# A nanobody against a DHHA1 domain-containing protein

The target, a DHHA1 domain-containing protein from Poales (possibly just one domain of it): MWWCHQGLPIMVFSTDEASNKAVIYAGVPADAPNGFKVLDWLTPSIAPLKGKGGGGKNGLAQGQGSDASRVKEAMELATQIASMKLS

The starting nanobody (VHH): DVQLVESGGGLVQPGGSLRLSCAASGDISEIVFMGWYRQAPGKQRELVATIVEDYPPIYADSVKGRFTISRDNAKNTVYLQMNSLRPEDTAVYYCNARIRFSDGSSRRYWGQGTLVTVSS

The two are predicted to dock like this:
Amino acid sequence: MWWCHQGLPIMVFSTDEASNKAVIYAGVPADAPNGFKVLDWLTPSIAPLKGKGGGGKNGLAQGQGSDASRVKEAMELATQIASMKLS
Amino acid sequence: DVQLVESGGGLVQPGGSLRLSCAASGDISEIVFMGWYRQAPGKQRELVATIVEDYPPIYADSVKGRFTISRDNAKNTVYLQMNSLRPEDTAVYYCNARIRFSDGSSRRYWGQGTLVTVSS
Repeated sequence: MWWCHQGLPIMVFSTDEASNKAVIYAGVPADAPNGFKVLDWLTPSIAPLKGKGGGGKNGLAQGQGSDASRVKEAMELATQIASMKLS
Repeated sequence: DVQLVESGGGLVQPGGSLRLSCAASGDISEIVFMGWYRQAPGKQRELVATIVEDYPPIYADSVKGRFTISRDNAKNTVYLQMNSLRPEDTAVYYCNARIRFSDGSSRRYWGQGTLVTVSS
């Protein structure tokens, strides 16, 4: 997995303006700190998108949201939560 | 425009408790998230606790189990109940919120901060 081998947590947002939907993929490396679980990161980050996430196996999760206009807010939360958990 | 006003800071002995409040006022359509940051001397500002819409609160590991964030939606107010305080909790605590307006735009706002000192 490309992002897991980089040693950094990554969250990717893919939006479809026509349907006003977003798909989110999140990856956390296998050697991430014990308190940094991918679903605990993804789920609150995508709340502004009215999003729901699933997965968590092998540090990988995905989600979807029904308000793509709020992706910037979700990205900001993802950054803030990651910073809080890695510090 | 929007203002965030913190209150409740002060001097307390280790093991003590304080309750911080942050009231948001102004032309607000929706609050995307509200929460508390803190900045200790010589340190970067860090997120302590936040409430995102209807999701359960999120806490920094260093305060989990001791601090409780809550929200009164009718008053656009967030609270931070701080129990079992330690000297390392000494910091200026800042309220922060992302406010969405009726035109669909949103902005982050900060309060001026309230000082919490934990010392014997």

The site was mostly helical. Target Thr43, Pro44, Ala47, Pro48, Leu77, Ile81 and Met84 offered a largely nonpolar surface, while target Arg70, Glu73, Glu76, Gln80 and Lys85 supplied charges and hydrogen-bonding groups. Every structure and binding effect described here is a computed prediction, not a measurement.

Residues are numbered sequentially along each chain, without an antibody numbering scheme, and belong to the binder unless labelled as the target's. Each step made one substitution in the parent sequence, meaning the best design up to that point, and was compared with it.

## 1. p.Pro56Tyr

Pro56, in the CDR2 loop, had no steady contact with the target. With tyrosine there, the design was superior by the score and became the parent sequence. Tyr56 lay against target Thr43, Pro44 and Ala47, while neighbouring Tyr55 let go of that alanine. The broad ring probably helped by covering surface that proline could not reach.

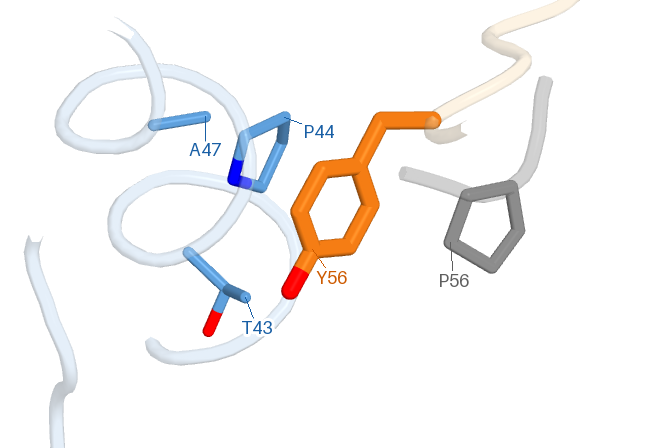
p.Pro56Tyr near target Thr43, Pro44 and Ala47, with the old side chain gray, the new one orange and target residues blue. Each close-up shows one of several predicted models, with close polar atoms joined by dashes; the text follows the consensus of the predictions, so the two can differ.

## 2. p.Phe33Glu

Phe33, in CDR1, rested on target Glu76, Leu77 and Gln80. Glutamate was predicted to be severely damaging and was discarded. The complex could not be modelled with confidence, so no new contacts could be read. Plausibly, the substitution both removed nonpolar cover from target Leu77 and put a negative charge beside target Glu76.

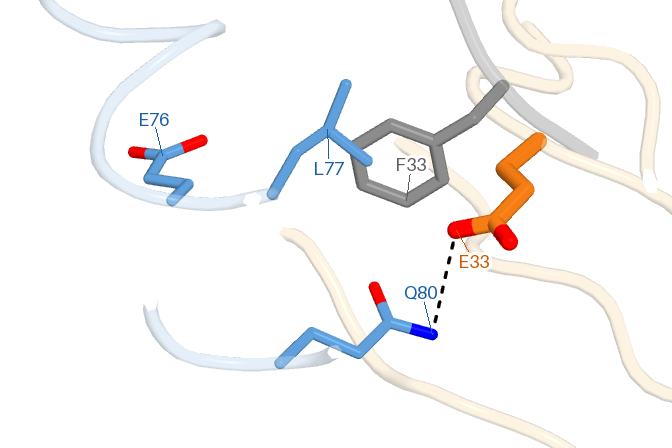
p.Phe33Glu with target Glu76, Leu77 and Gln80.

## 3. p.Ile58Val

Ile58, in CDR2, touched target Pro44, Ile81 and Met84. Shortening it to valine was predicted to be advantageous, and the substitution was carried forward. Val58 touched the same three residues, so the contacts did not explain the gain. The smaller side chain may simply have fitted this nonpolar patch more comfortably.

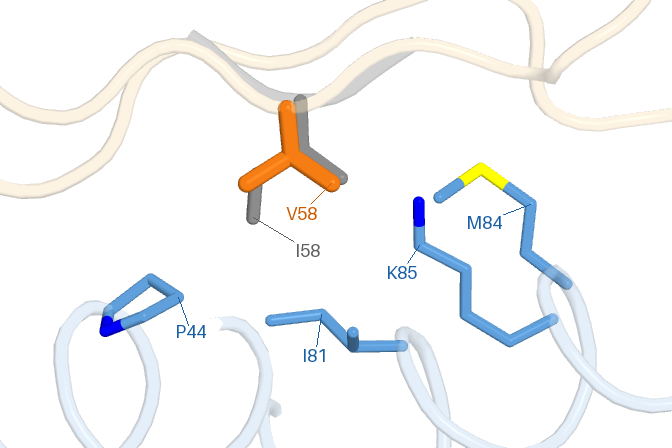
p.Ile58Val with target Pro44, Ile81, Met84 and Lys85.

## 4. p.Phe33Gln

Glutamine replaced the CDR1 ring that lay across target Glu76, Leu77 and Gln80. This was predicted to be tolerated, without a gain, and Phe33 stayed. Gln33 still touched target Leu77 and hydrogen-bonded to target Gln80, perhaps offsetting packing lost here and at Val32, Leu47 and Glu53. Glutamine resembles glutamate in shape, which pointed to charge as the problem in step 2.

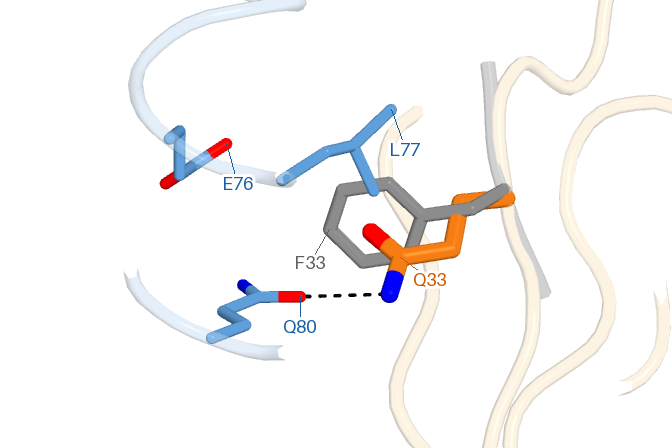
p.Phe33Gln with target Glu76, Leu77 and Gln80.

## 5. p.Arg100Gln

Arg100, in CDR3, formed a salt bridge with target Glu73 but also leaned against the like-charged target Arg70. The glutamine variant was inferior by the score and was dropped. Gln100 hydrogen-bonded to target Arg70, and the salt bridge disappeared, along with the backbone hydrogen bond from Gly104 to that arginine. With several contacts shifting together, the cause remained uncertain.

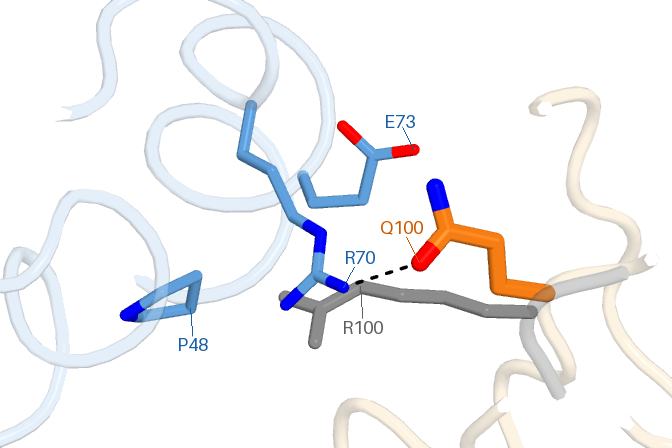
p.Arg100Gln with target Pro48, Arg70 and Glu73.

## 6. p.Glu53Gln

Glu53, in CDR2, packed against target Ala47 and Pro48, with its charge close to that of target Glu73. Its neutral counterpart left the score about level and was not adopted. Gln53 kept the contact with target Ala47, while Val52 picked up target Pro48. The negative charge therefore seemed dispensable.

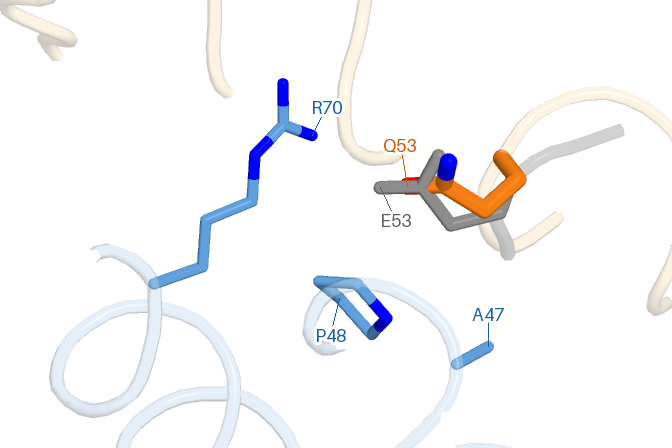
p.Glu53Gln with target Ala47, Pro48 and Arg70.

## 7. p.Ser106Lys

Ser106, in CDR3, donated a hydrogen bond to target Glu73. Lysine made the design far inferior by the score, so serine remained. Lys106 did reach target Glu73 and formed a salt bridge with it, but an attractive pair need not improve the whole interface. The long, charged chain may have been hard to accommodate in a loop already carrying several arginines.

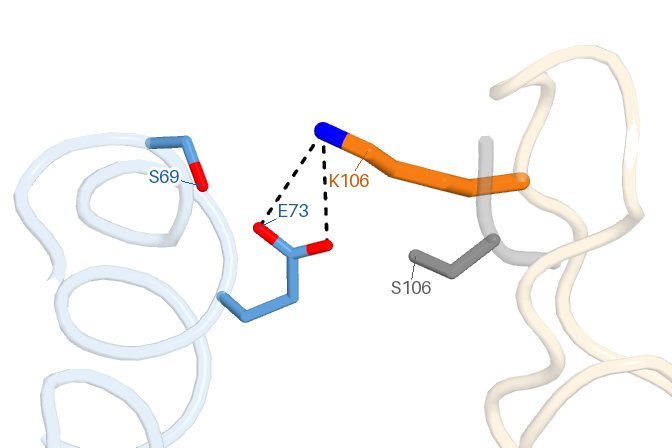
p.Ser106Lys with target Ser69 and Glu73.

## 8. p.Tyr56Leu

In the parent sequence, Tyr56 of CDR2 covered target Thr43 and Pro44. Leucine was predicted to be tolerated but offered no advantage, and tyrosine was retained. Leu56 only grazed those residues and target Ala47. An aromatic ring was apparently not essential, and light nonpolar cover may have sufficed.

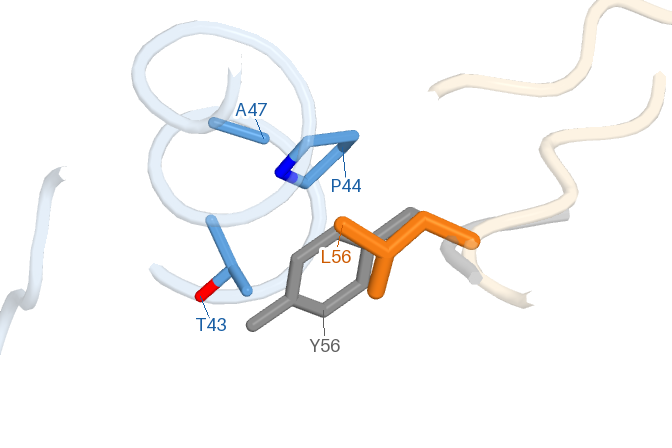
p.Tyr56Leu with target Thr43, Pro44 and Ala47.

## 9. p.Tyr56Trp

Tryptophan next took the place of the tyrosine on target Thr43 and Pro44. The prediction was that it was damaging, and it was set aside. Trp56 touched the same two residues, so the contacts gave no clear reason. Its larger ring may have added bulk without finding more surface to cover.

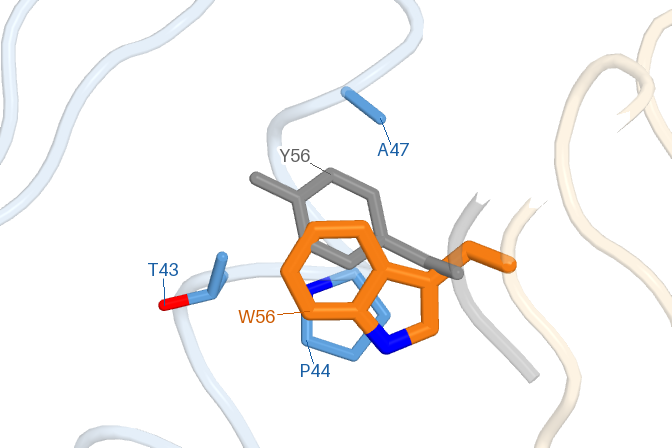
p.Tyr56Trp with target Thr43, Pro44 and Ala47.

## 10. p.Phe33Tyr

This substitution added a hydroxyl to the CDR1 ring resting on target Glu76, Leu77 and Gln80. The result was superior by the score and became the parent sequence, retaining Tyr56 and Val58. Tyr33 hydrogen-bonded to target Glu76 and Gln80 while still packing against target Glu76 and Leu77. It probably suited this mixed surface by combining the nonpolar face of phenylalanine with hydrogen bonding like that of glutamine.

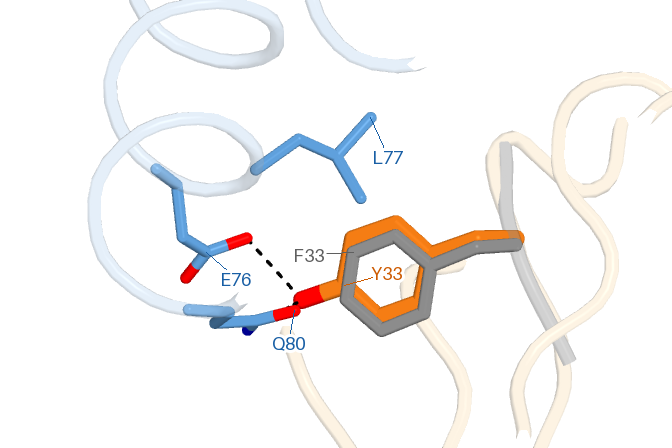
p.Phe33Tyr with target Glu76, Leu77 and Gln80.

## 11. p.Glu30Asp

Glu30, in CDR1, had paired with target Arg70 in some earlier models but had no steady partner in the parent sequence. Aspartate was predicted to be tolerated, with essentially no change, and was not kept. Asp30 found no lasting contact either, suggesting that the position contributed little.

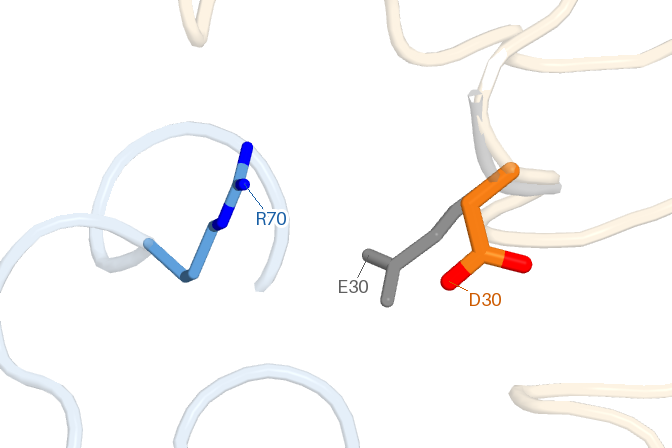
p.Glu30Asp with target Arg70.

## 12. p.Glu53Asp

Glu53, lying against target Ala47 and Pro48, was shortened by one methylene group. A strongly damaging effect was predicted, and the parent sequence stood. Asp53 had no steady contact with the target, and Tyr33 lost its packing against target Glu76. Since glutamine had been tolerated, reach seemed to matter more than charge at this CDR2 position.

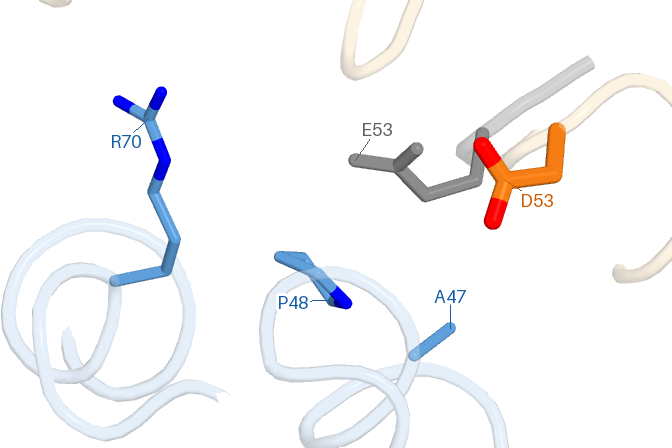
p.Glu53Asp with target Ala47, Pro48 and Arg70.

## 13. p.Arg108Asn

Arg108, in CDR3, only brushed target Glu76 and Gln80 in the parent sequence. By the score, the asparagine variant was greatly inferior, and it was discarded. Asn108 hydrogen-bonded to target Glu76, but Tyr33 lost both its hydrogen bond and its packing with that residue. Asparagine may have displaced a more useful partner, and removing a positive charge near the acidic helix may have added to the cost.

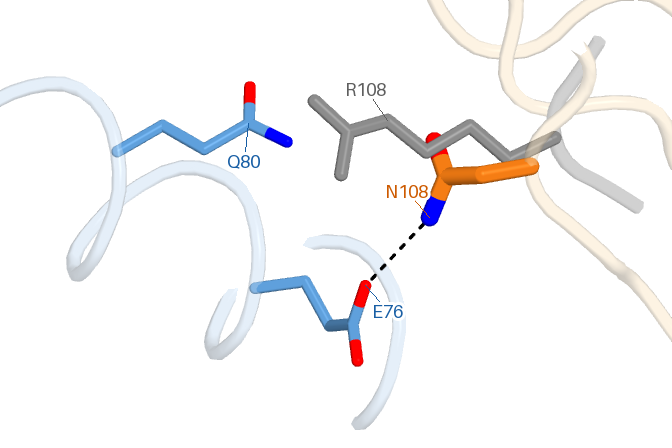
p.Arg108Asn with target Glu76 and Gln80.

## 14. p.Tyr56Pro

Restoring the original proline took the CDR2 ring off target Thr43 and Pro44. The reversion was far inferior by the score, so Tyr56 stayed. Pro56 again made no steady contact, and Tyr55 settled on target Thr43 and Ala47 without apparently compensating. This agreed with step 1, now in a design that also carried Tyr33 and Val58.

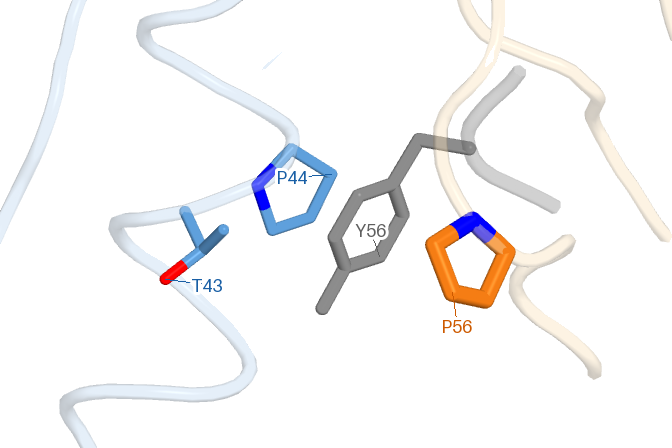
p.Tyr56Pro with target Thr43 and Pro44.

## 15. p.Tyr56Arg

Arginine was substituted for the same tyrosine over target Thr43 and Pro44. It was predicted to be highly damaging and went no further. Arg56 formed a salt bridge with target Asp40 instead of covering those residues, and Glu53 came away from target Ala47 and Pro48. The new charge pair was probably a poor exchange for the lost packing.

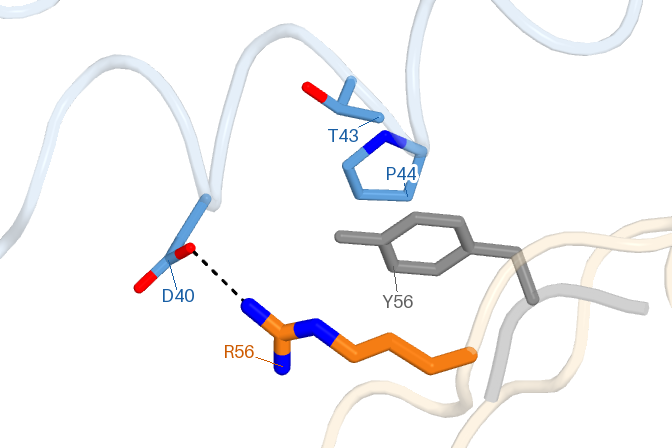
p.Tyr56Arg with target Asp40, Thr43 and Pro44.

## 16. p.Tyr59Gln

Tyr59, at the end of CDR2, made only glancing contact with target Met84 and Lys85. With glutamine the design was neither superior nor inferior by any clear margin, and the parent sequence was unchanged. A backbone hydrogen bond appeared between Gln59 and target Lys85. The side chain itself seemed to matter little at this edge of the interface.

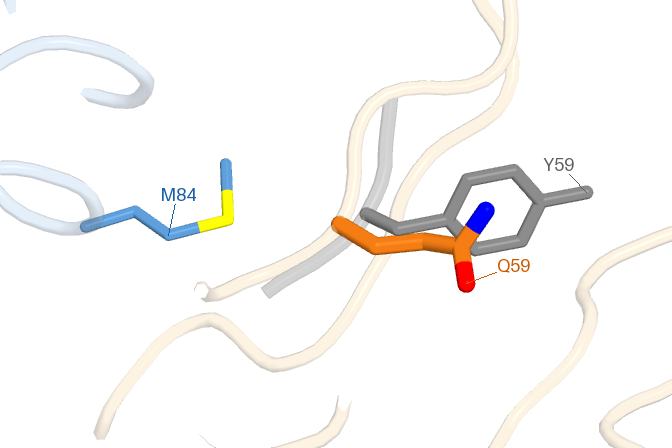
p.Tyr59Gln with target Met84.

## 17. p.Arg100Leu

Arg100 of CDR3 still bridged to target Glu73 while pressing against target Arg70. Leucine was predicted to be tolerated, with no improvement to carry forward. Leu100 merely skimmed target Arg70, so giving up the salt bridge may have been balanced by relief from repulsion. Glutamine had removed both as well, though in an earlier parent sequence, and the contacts did not explain why it fared worse.

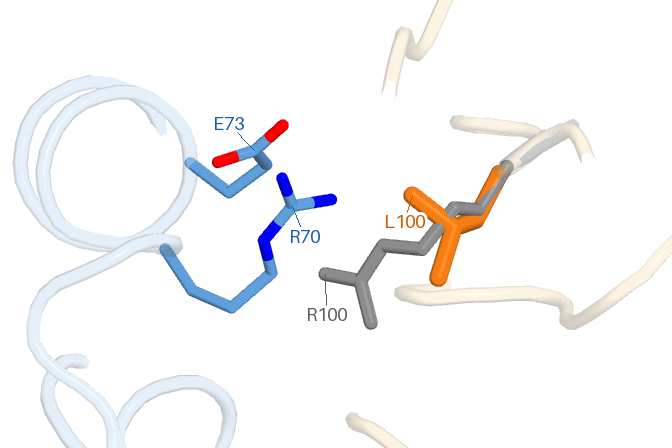
p.Arg100Leu with target Arg70 and Glu73.

## 18. p.Ser106Thr

Threonine added a methyl group to the CDR3 serine that hydrogen-bonded to target Glu73. The predicted damage was large, and Ser106 was kept. Thr106 lost the hydrogen bond and scarcely reached target Glu73, while Arg98 stopped packing against it. Together with the lysine result, this suggested a position suited to a small, precisely placed hydroxyl.

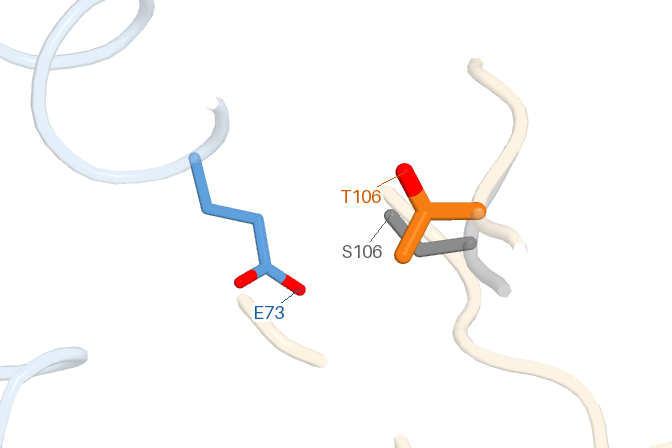
p.Ser106Thr with target Glu73.

## 19. p.Arg98Tyr

Arg98, in CDR3, lay along target Glu73 and formed a salt bridge with target Glu76. Tyrosine left the design far inferior by the score and was not adopted. Tyr98 touched both glutamates but could not supply the salt bridge, and Tyr33 lost its hydrogen bond to target Gln80. This acidic stretch probably called for a positive charge as well as packing.

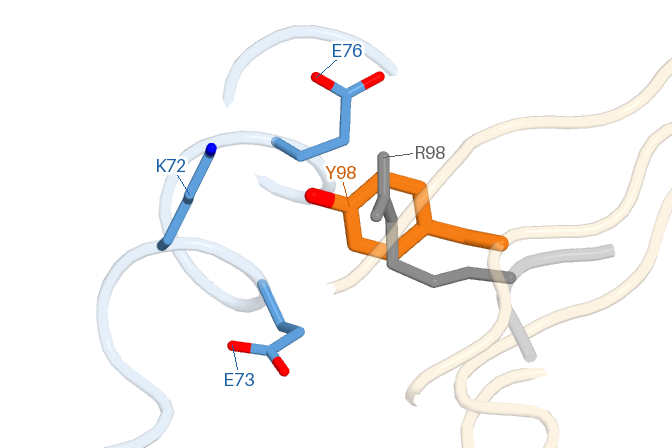
p.Arg98Tyr with target Lys72, Glu73 and Glu76.

## The final design

The best design overall came from step 10 and carried p.Phe33Tyr/p.Pro56Tyr/p.Ile58Val: DVQLVESGGGLVQPGGSLRLSCAASGDISEIVYMGWYRQAPGKQRELVATIVEDYYPVYADSVKGRFTISRDNAKNTVYLQMNSLRPEDTAVYYCNARIRFSDGSSRRYWGQGTLVTVSS

It was far superior to the starting nanobody by the score, although its interface was predicted with only moderate confidence.

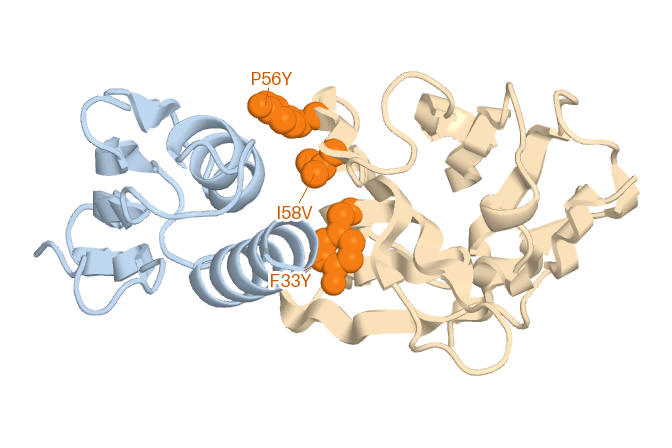
The final complex, with the target pale blue, the binder pale orange and side chains that differ from the start as orange spheres.

## What the predictions favored for this target

On the nonpolar surface, the predictions favored well-fitted cover. Position 56 did best with tyrosine over target Thr43 and Pro44, with leucine about equal. Position 58 preferred valine to isoleucine against target Pro44 and Ile81, and position 53 needed the reach of glutamate or glutamine toward target Ala47. Val32, Leu47, Val52 and Ala60 also packed against the target, and Asp61 paired with target Lys85, but none of these was varied.

Along the acidic helix, the predictions favored Tyr33 for covering target Leu77 while hydrogen-bonding to target Glu76 and Gln80. They also favored keeping Arg98 paired with target Glu76, Arg108 nearby, and the small Ser106 on target Glu73. Positions 30 and 59 each accepted the one alternative tried, and position 100 accepted leucine but not glutamine.

The choices to avoid, by these predictions, were glutamate at 33, aspartate at 53, proline, arginine or tryptophan at 56, larger side chains at 106, and the neutral replacements tried at 98 and 108. A new salt bridge or hydrogen bond did not by itself improve predicted binding, and the substitutions that helped preserved or extended the packing at their own position.